Engineer: What is the target?

Analyst: It is a DprA winged helix domain-containing protein from Pseudoclavibacter sp. RFBB5, possibly just one domain of it. The site spans helices, a neighbouring strand and nearby loops.

Engineer: The target sequence is: MEVGGMNEQITAWVWQQDCQPEDKLTMLAIARCDETGRMPATDLRGVQRLTGATEEEAKASIGRLDFLGLVEFKGSLVVLAGAGDLS

The starting design, a 90-residue minibinder, is: MSRRERRRAEREAEIRRLGRTLEPELLEDLGVSPRQARAIARAVLRFALRGDDPKLYQWYFFQGLESVLSEPQFERVAEKVREFLEEVER

A model of the two together, with the target as the first chain:
């Protein structure tokens, strides 16, 4: 019943970050697709569906988020940095 | 310190020495703004020290880089990053 608390924490963290609106939407989409703030690095379909971005736009957005330290690559996953503090 | 720990420390130090070719000041000489130069240098070094799959990282990294740099800047910076990553993998 309280299982959704992790997603709420990740989303709150996203709203606090200073980044371009497009890139913030990308982070929100990642959190919406997975409660733990993770996505398969090779599967951008969820982000594209939720943000309306093309594959290239979604890739570029995640690359910019990496520059800012707001995502991390862990194995085959792209992970929101705010989710790493919950592990 | 164990032999494995010593080898790891030596490897990390080597990666940091190689990363001097991507220090922010050198990226600024390629026309990159100081803020972007710092972000790029940190991201590349962070990747190299983690040992992540370079193909997967390059998919996202170069796409993001191209989105914030002019084409001439991108070509020059991307070449330097590829050279650094090749040196790290050797």

What are the comparisons based on?

Analyst: Every structure and outcome here is computed, with nothing measured at the bench. Each variant is compared with the working design, the best one up to that point.

Engineer: What does Arg50Gln + Gln63Ile do, in the binder's third and fourth helices?

Analyst: It ranks worse. Binder Arg50 only grazes target Phe73, while binder Gln63 rests against target Lys59 and Ala60. The variant has no reliable pose, and either swap could be responsible.

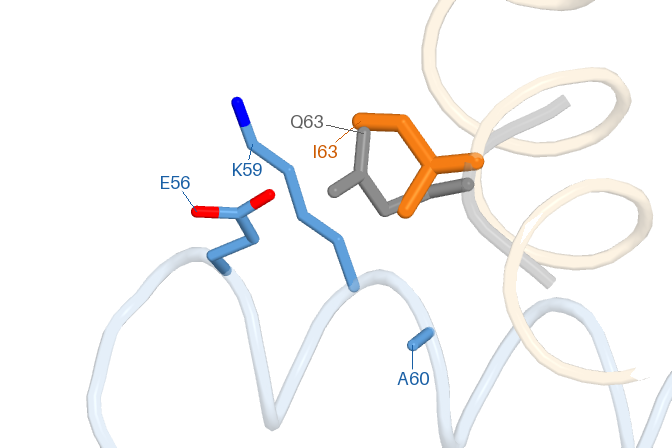
Gln63Ile near target Glu56, Lys59 and Ala60, with the old side chain gray, the new one orange and target residues blue. Dashes in these pictures mark polar contacts in a single prediction; the description keeps to bonds found in a majority of the models.

Engineer: And Gln63Ile alone?

Analyst: Also a predicted loss, again without a dependable pose, so this swap is enough to hurt. Glutamine's flexible, polar side chain may suit the surface beside target Lys59 better than a branched hydrocarbon does.

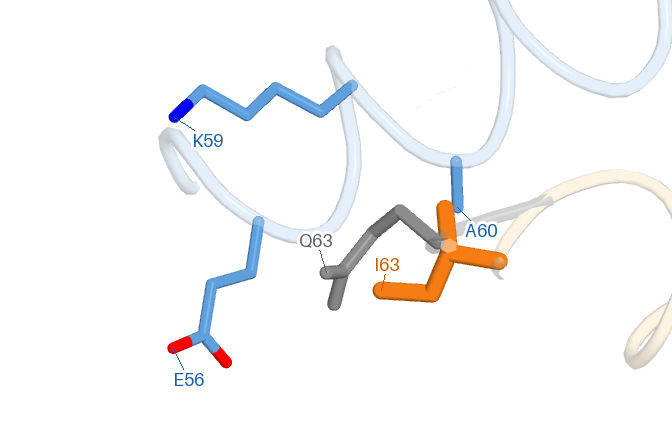
Gln63Ile beside target Glu56, Lys59 and Ala60.

Engineer: What about Tyr60Asp, in the fourth helix?

Analyst: That ranks far worse. Binder Tyr60 nestles among target Ala41, Leu44, Lys59, Ile62, Phe73 and Val78, and hydrogen-bonds to the backbone of Ala41. No convincing complex emerges with aspartate, which is probably too short and too charged for this largely hydrophobic pocket.

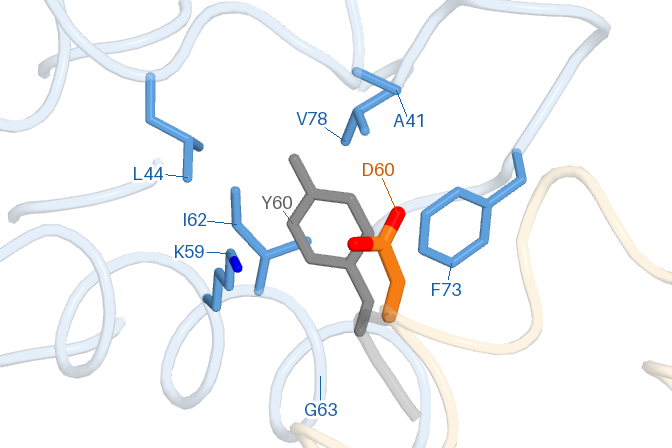
Tyr60Asp laid onto the earlier design's pose, among target Ala41, Leu44, Ile62 and Phe73.

Engineer: How does Tyr57Leu + Val68Leu fare?

Analyst: The pair ranks worse. Binder Tyr57 lies against target Phe73, and binder Val68 against target Arg64. Leucine removes an aromatic ring at one spot and adds bulk at the other, but the pose is too uncertain to show which matters.

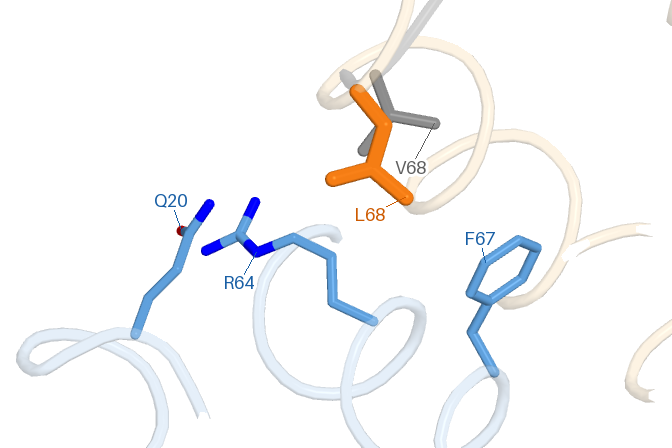
Val68Leu near target Gln20, Arg64 and Phe67.

Engineer: And Asp52Val + Tyr60Thr?

Analyst: A large predicted loss, with no trustworthy pose. Binder Asp52, in the loop between the third and fourth helices, hardly reaches target Phe73. Threonine at binder position 60 would leave much of the pocket empty, making it the likelier cause, though the swaps aren't separated.

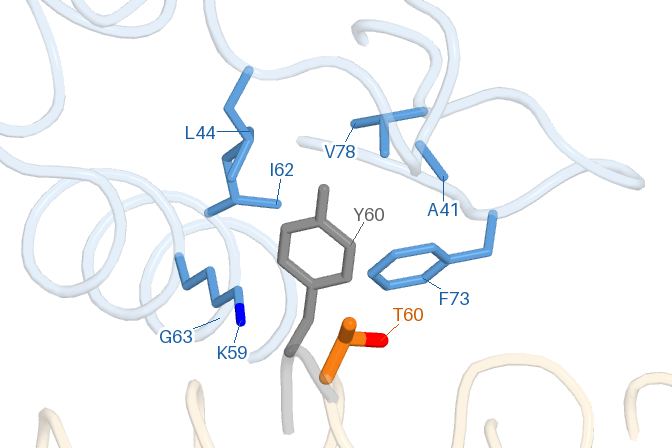
Tyr60Thr laid onto the earlier design's pose, with target Ala41, Leu44, Ile62 and Phe73.

Engineer: What happens with Trp59Glu + Tyr60Phe?

Analyst: This ranks better and becomes the working design. Binder Trp59 only brushes target Thr42 and Lys59, whereas glutamate forms a salt bridge with that lysine. Binder Phe60 keeps most of the pocket packing, giving up the hydrogen bond to target Ala41 and the contact with Val78. Binder Leu65 also slips off target Phe67. The new charge pair plausibly helps and the tyrosine hydroxyl looks dispensable, but the credit belongs to the swaps jointly.

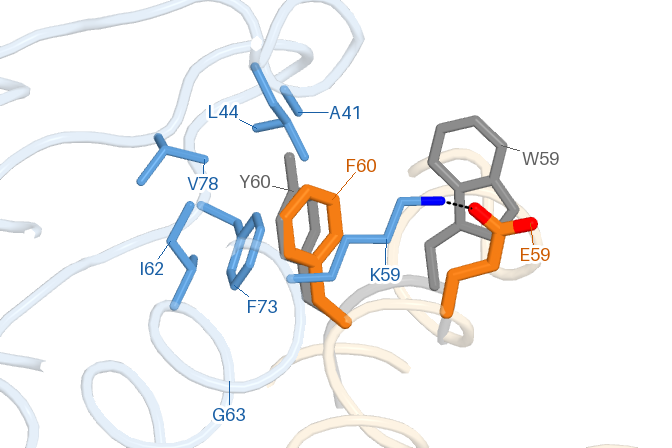
Trp59Glu + Tyr60Phe with target Ala41, Leu44, Lys59, Ile62 and Phe73.

Engineer: What does Tyr57Asp do?

Analyst: It ranks far worse, and the binder has no settled placement. The ring that lay on target Phe73 is gone, and a negative charge arrives near target Asp66. Lost packing and repulsion could both contribute.

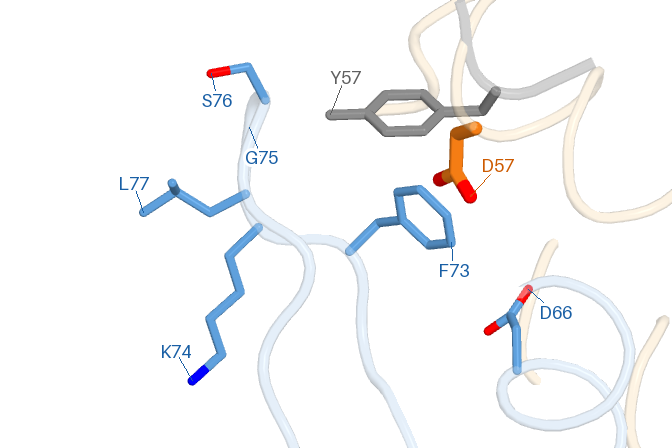
Tyr57Asp near target Asp66 and Phe73.

Engineer: And Tyr57Ala + Gly64Ala?

Analyst: The result is a predicted loss. Binder Ala57 still touches target Phe73, though with much less surface than a ring offers. Binder Gly64 skims target Ala60, Gly63, Arg64 and Phe67, and alanine there presses against them all. Those added contacts bring no net benefit: the methyl may crowd a close approach, or the missing tyrosine may outweigh it.

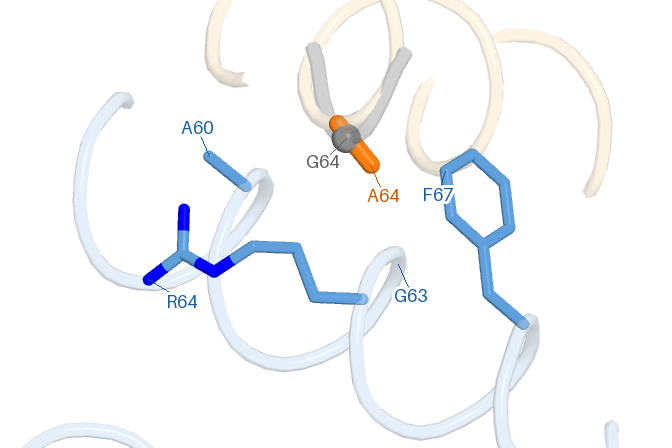
Gly64Ala facing target Ala60, Gly63, Arg64 and Phe67.

Engineer: How about Arg50Met?

Analyst: A predicted gain, and it is carried forward. In the design it is compared with, binder Arg50 hydrogen-bonds to the backbone of target Phe73. Methionine packs against that residue instead, and binder Tyr57 gains packing on target Asp66. A flexible, uncharged side chain seems to suit this spot beside an aromatic ring.

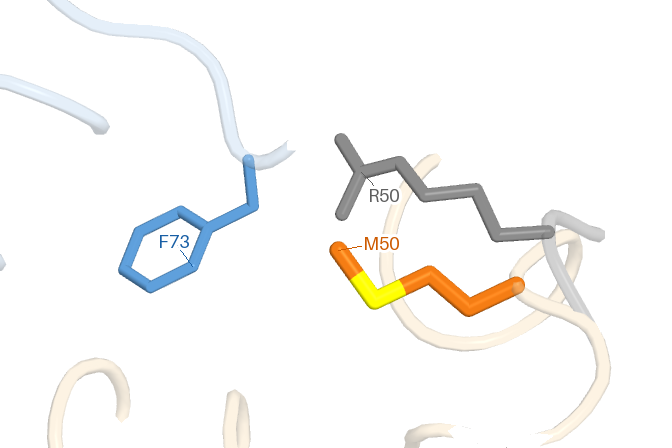
Arg50Met beside target Phe73.

Engineer: Where does Asp52Ser + Gln63Ile land?

Analyst: It ranks worse. Neither aspartate nor serine at binder position 52 keeps a lasting contact with the target, and binder Ile63 meets target Lys59 and Ala60 just as glutamine does. The contacts don't explain the drop, though it agrees with Gln63Ile alone.

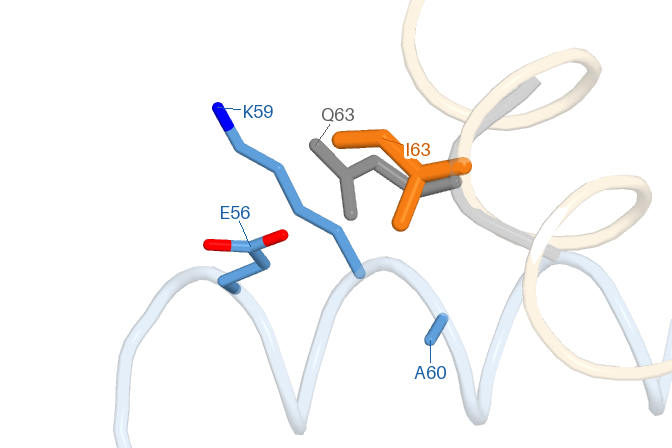
Gln63Ile with target Glu56, Lys59 and Ala60.

Engineer: And Met50Gln + Gln63Ile?

Analyst: That comes out as a predicted loss. Binder position 50 trades packing on target Phe73 for a hydrogen bond to target Glu72, while Ile63 keeps glutamine's neighbours. Binder Ala43 gains packing on target Asp66 as binder Tyr57 loses it, and binder Asp52 bonds to the backbone of target Gly75. Since Gln63Ile hurts alone, this says little about Gln50.

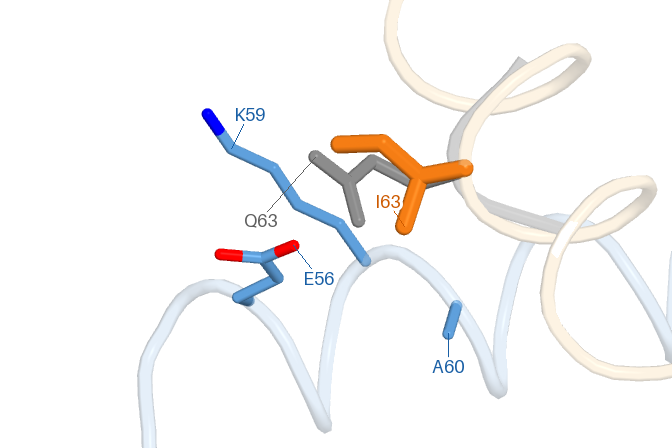
Gln63Ile next to target Glu56, Lys59 and Ala60.

Engineer: What about Tyr57Phe + Ser67Gly?

Analyst: It ranks far worse, with no credible pose. In the working design, binder Tyr57 hydrogen-bonds to target Asp66 and packs against Asp66 and Phe73, while binder Ser67 hydrogen-bonds to target Arg64. Both hydroxyls disappear, and glycine may also loosen the helix. Any of these could matter.

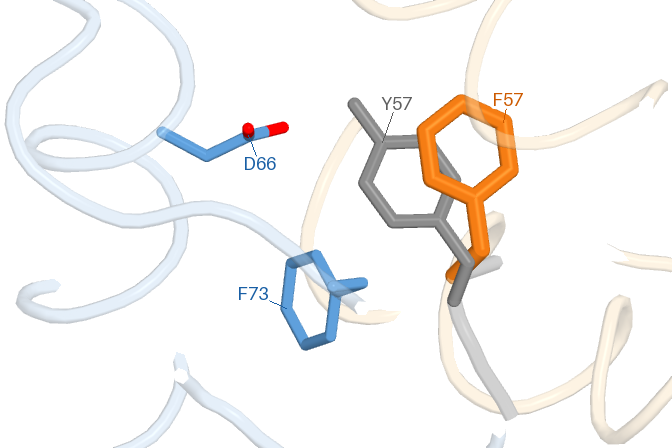
Tyr57Phe near target Asp66 and Phe73.

Engineer: How does Met50Gln + Phe62Glu compare?

Analyst: It ranks better and is the new working design. Binder Gln50 gives up methionine's packing on target Phe73, but hydrogen-bonds to Glu72, lies against Lys74 and makes a backbone-to-backbone hydrogen bond with Gly75. Binder Ala43, Arg46 and Phe47 gain packing on target Asp66, Glu72 and Phe73 respectively, while binder Leu56 and Tyr57 lose theirs on target Ser76 and Asp66.

Binder position 62 has no persistent target contact before or after. Closer engagement of the strand is an appealing explanation, but an indirect effect of Glu62 can't be excluded.

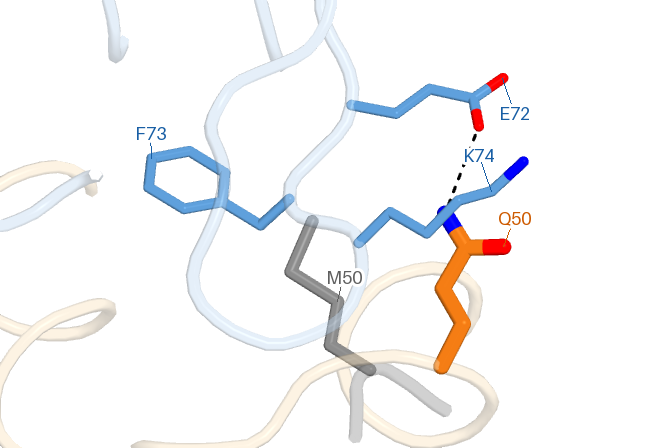
Met50Gln with target Glu72, Phe73 and Lys74, the old binder laid onto the new pose.

Engineer: And Asp52Ser + Tyr57Pro?

Analyst: A large predicted loss, leaving the pose unresolved. Binder Asp52 now sits against target Gly75, their backbones hydrogen-bonded, and binder Tyr57 engages target Asp66 and Phe73. Both spots are altered at once, so the blame can't be divided.

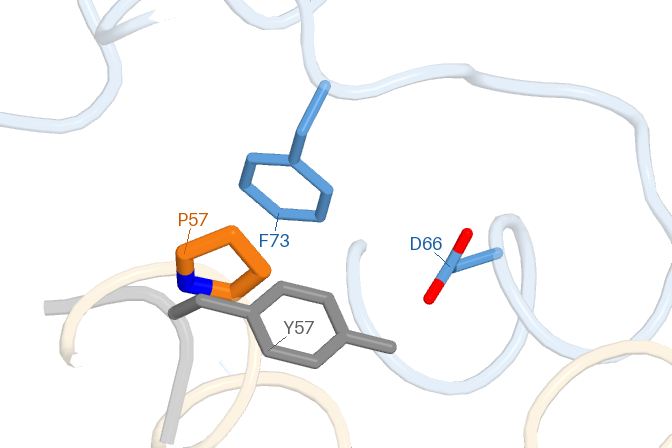
Tyr57Pro beside target Asp66 and Phe73.

Engineer: What does Tyr57Pro do by itself?

Analyst: It too ranks far worse and yields no reliable pose, so the serine isn't needed for a large loss. Proline can neither bond to target Asp66 nor cover target Phe73 as tyrosine does, and it may distort the binder's fourth helix.

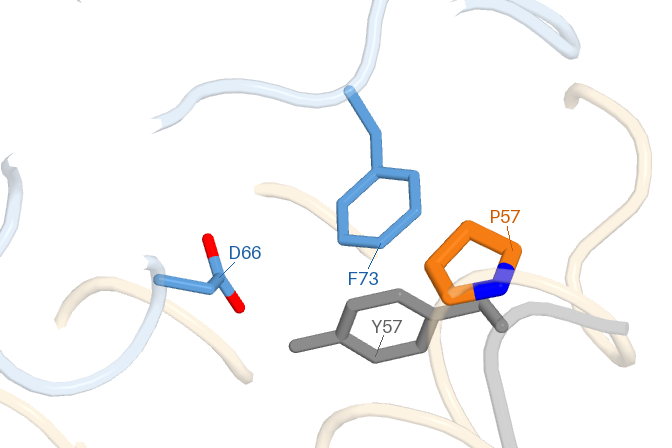
Tyr57Pro with target Asp66 and Phe73.

Engineer: How does Asp52Ser + Gln63Ile do on this working design?

Analyst: Here the predicted loss is large. Binder Ser52 only grazes target Phe73 and Gly75, without the backbone bond Asp52 has. Binder Ile63 still meets target Lys59 and Ala60, and binder Glu59 gains packing on that lysine, but binder Ala39, Phe47 and Gln50 lose theirs on target Phe67, Phe73 and Lys74 respectively. The pair may cost more than before because the loop now has contacts to lose.

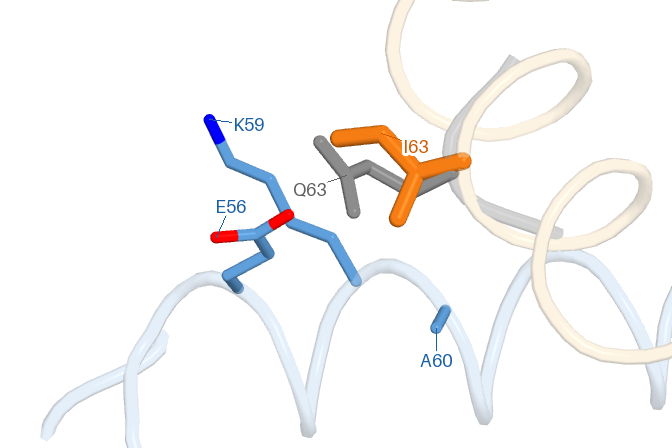
Gln63Ile against target Lys59 and Ala60, near Glu56.

Engineer: And Gly51Ala + Asp52Ser, both in that loop?

Analyst: Together they rank far worse. Binder Gly51 lightly touches target Phe73 and Gly75, while alanine makes no steady contact. Binder Ser52 hydrogen-bonds to the backbones of both, in place of aspartate's contacts with Gly75, but binder Gln50 loses its packing on target Lys74 and its backbone bond to Gly75. Glycine may allow a turn that alanine resists, though neither swap is isolated.

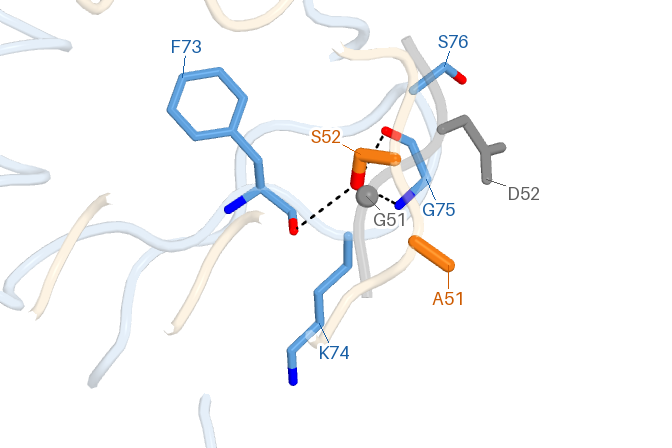
Gly51Ala + Asp52Ser alongside target Phe73, Lys74, Gly75 and Ser76.

Engineer: What about Ile40Tyr + Gln63Ile?

Analyst: The variant ranks far worse and has no dependable pose. Binder Ile40, in the third helix, makes no regular target contact, so a bulky ring there might disturb the binder's own packing. Replacing binder Gln63, beside target Lys59 and Ala60, is already unfavorable, which leaves the tyrosine's share unclear.

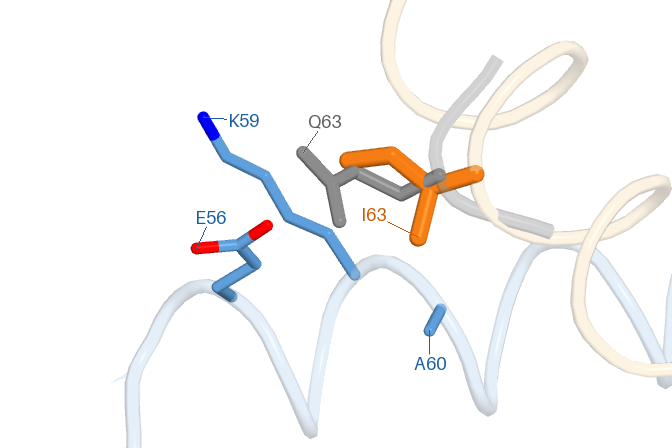
Gln63Ile near target Glu56, Lys59 and Ala60.

Engineer: And Ile40Tyr + Gly51Ala?

Analyst: That is a large predicted loss. Binder Tyr40 reaches target Phe67, which isoleucine doesn't, but binder Ala51 lacks glycine's light touch on target Phe73 and Gly75. Binder Gln50 loses its hydrogen bond to target Glu72, and binder Asp52 its backbone bond to target Gly75. Both variants containing Ala51 disrupt bonding here, which suggests, without proving, that the loop needs glycine.

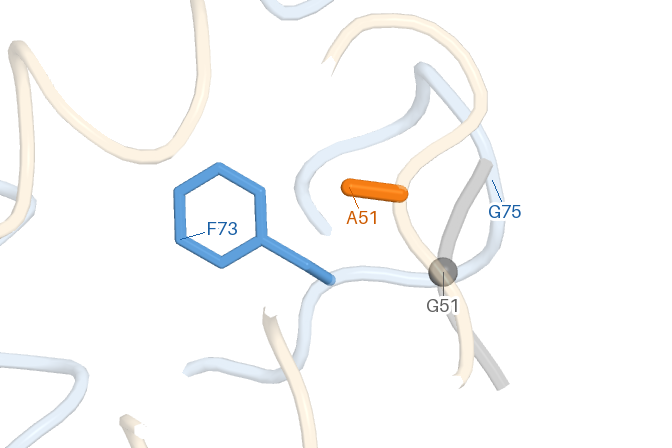
Gly51Ala near target Phe73 and Gly75.

Engineer: Which design comes out best overall?

Analyst: The one carrying Arg50Gln + Trp59Glu + Tyr60Phe + Phe62Glu, with position 50 having passed through methionine. It ranks far better than the start, and its modelled interface is confident, though real binding remains unknown.

Its sequence is: MSRRERRRAEREAEIRRLGRTLEPELLEDLGVSPRQARAIARAVLRFALQGDDPKLYQEFFEQGLESVLSEPQFERVAEKVREFLEEVER

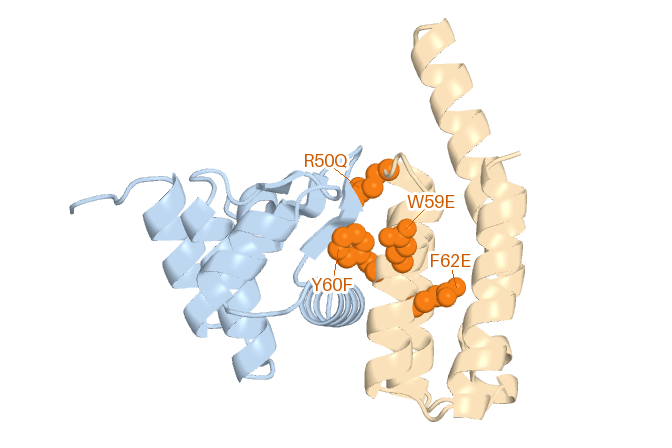
The final complex, target pale blue and binder pale orange, with side chains that differ from the start as orange spheres.

Engineer: So what does this target want from a binder?

Analyst: The predictions favor an aromatic ring at binder position 60, filling the pocket of target Ala41, Leu44, Lys59, Ile62 and Phe73. They favor tyrosine at binder position 57, its ring on target Phe73 and its hydroxyl toward target Asp66. In the best design, binder Ala39, Ala43, Phe61 and Leu65 also give target Phe67 a hydrophobic surface.

Polar partners surround that core: binder Glu59 for target Lys59, binder Arg46 for target Asp66, and binder Ser67 for target Arg64. Binder Gln63 is preferred over isoleucine, and binder Gln50, Gly51 and Asp52 follow the target from Glu72 to Gly75. Of these, Arg46 is never varied, and Glu59, Ser67, Gln50 and the loop residues are judged only in combinations.

The predictions argue against small polar residues at binder position 60, aspartate or proline at 57, isoleucine at 63 and, less certainly, changes to the loop at 51 and 52. An added contact is worth having only if the existing packing and hydrogen bonds come through well enough for a net predicted gain.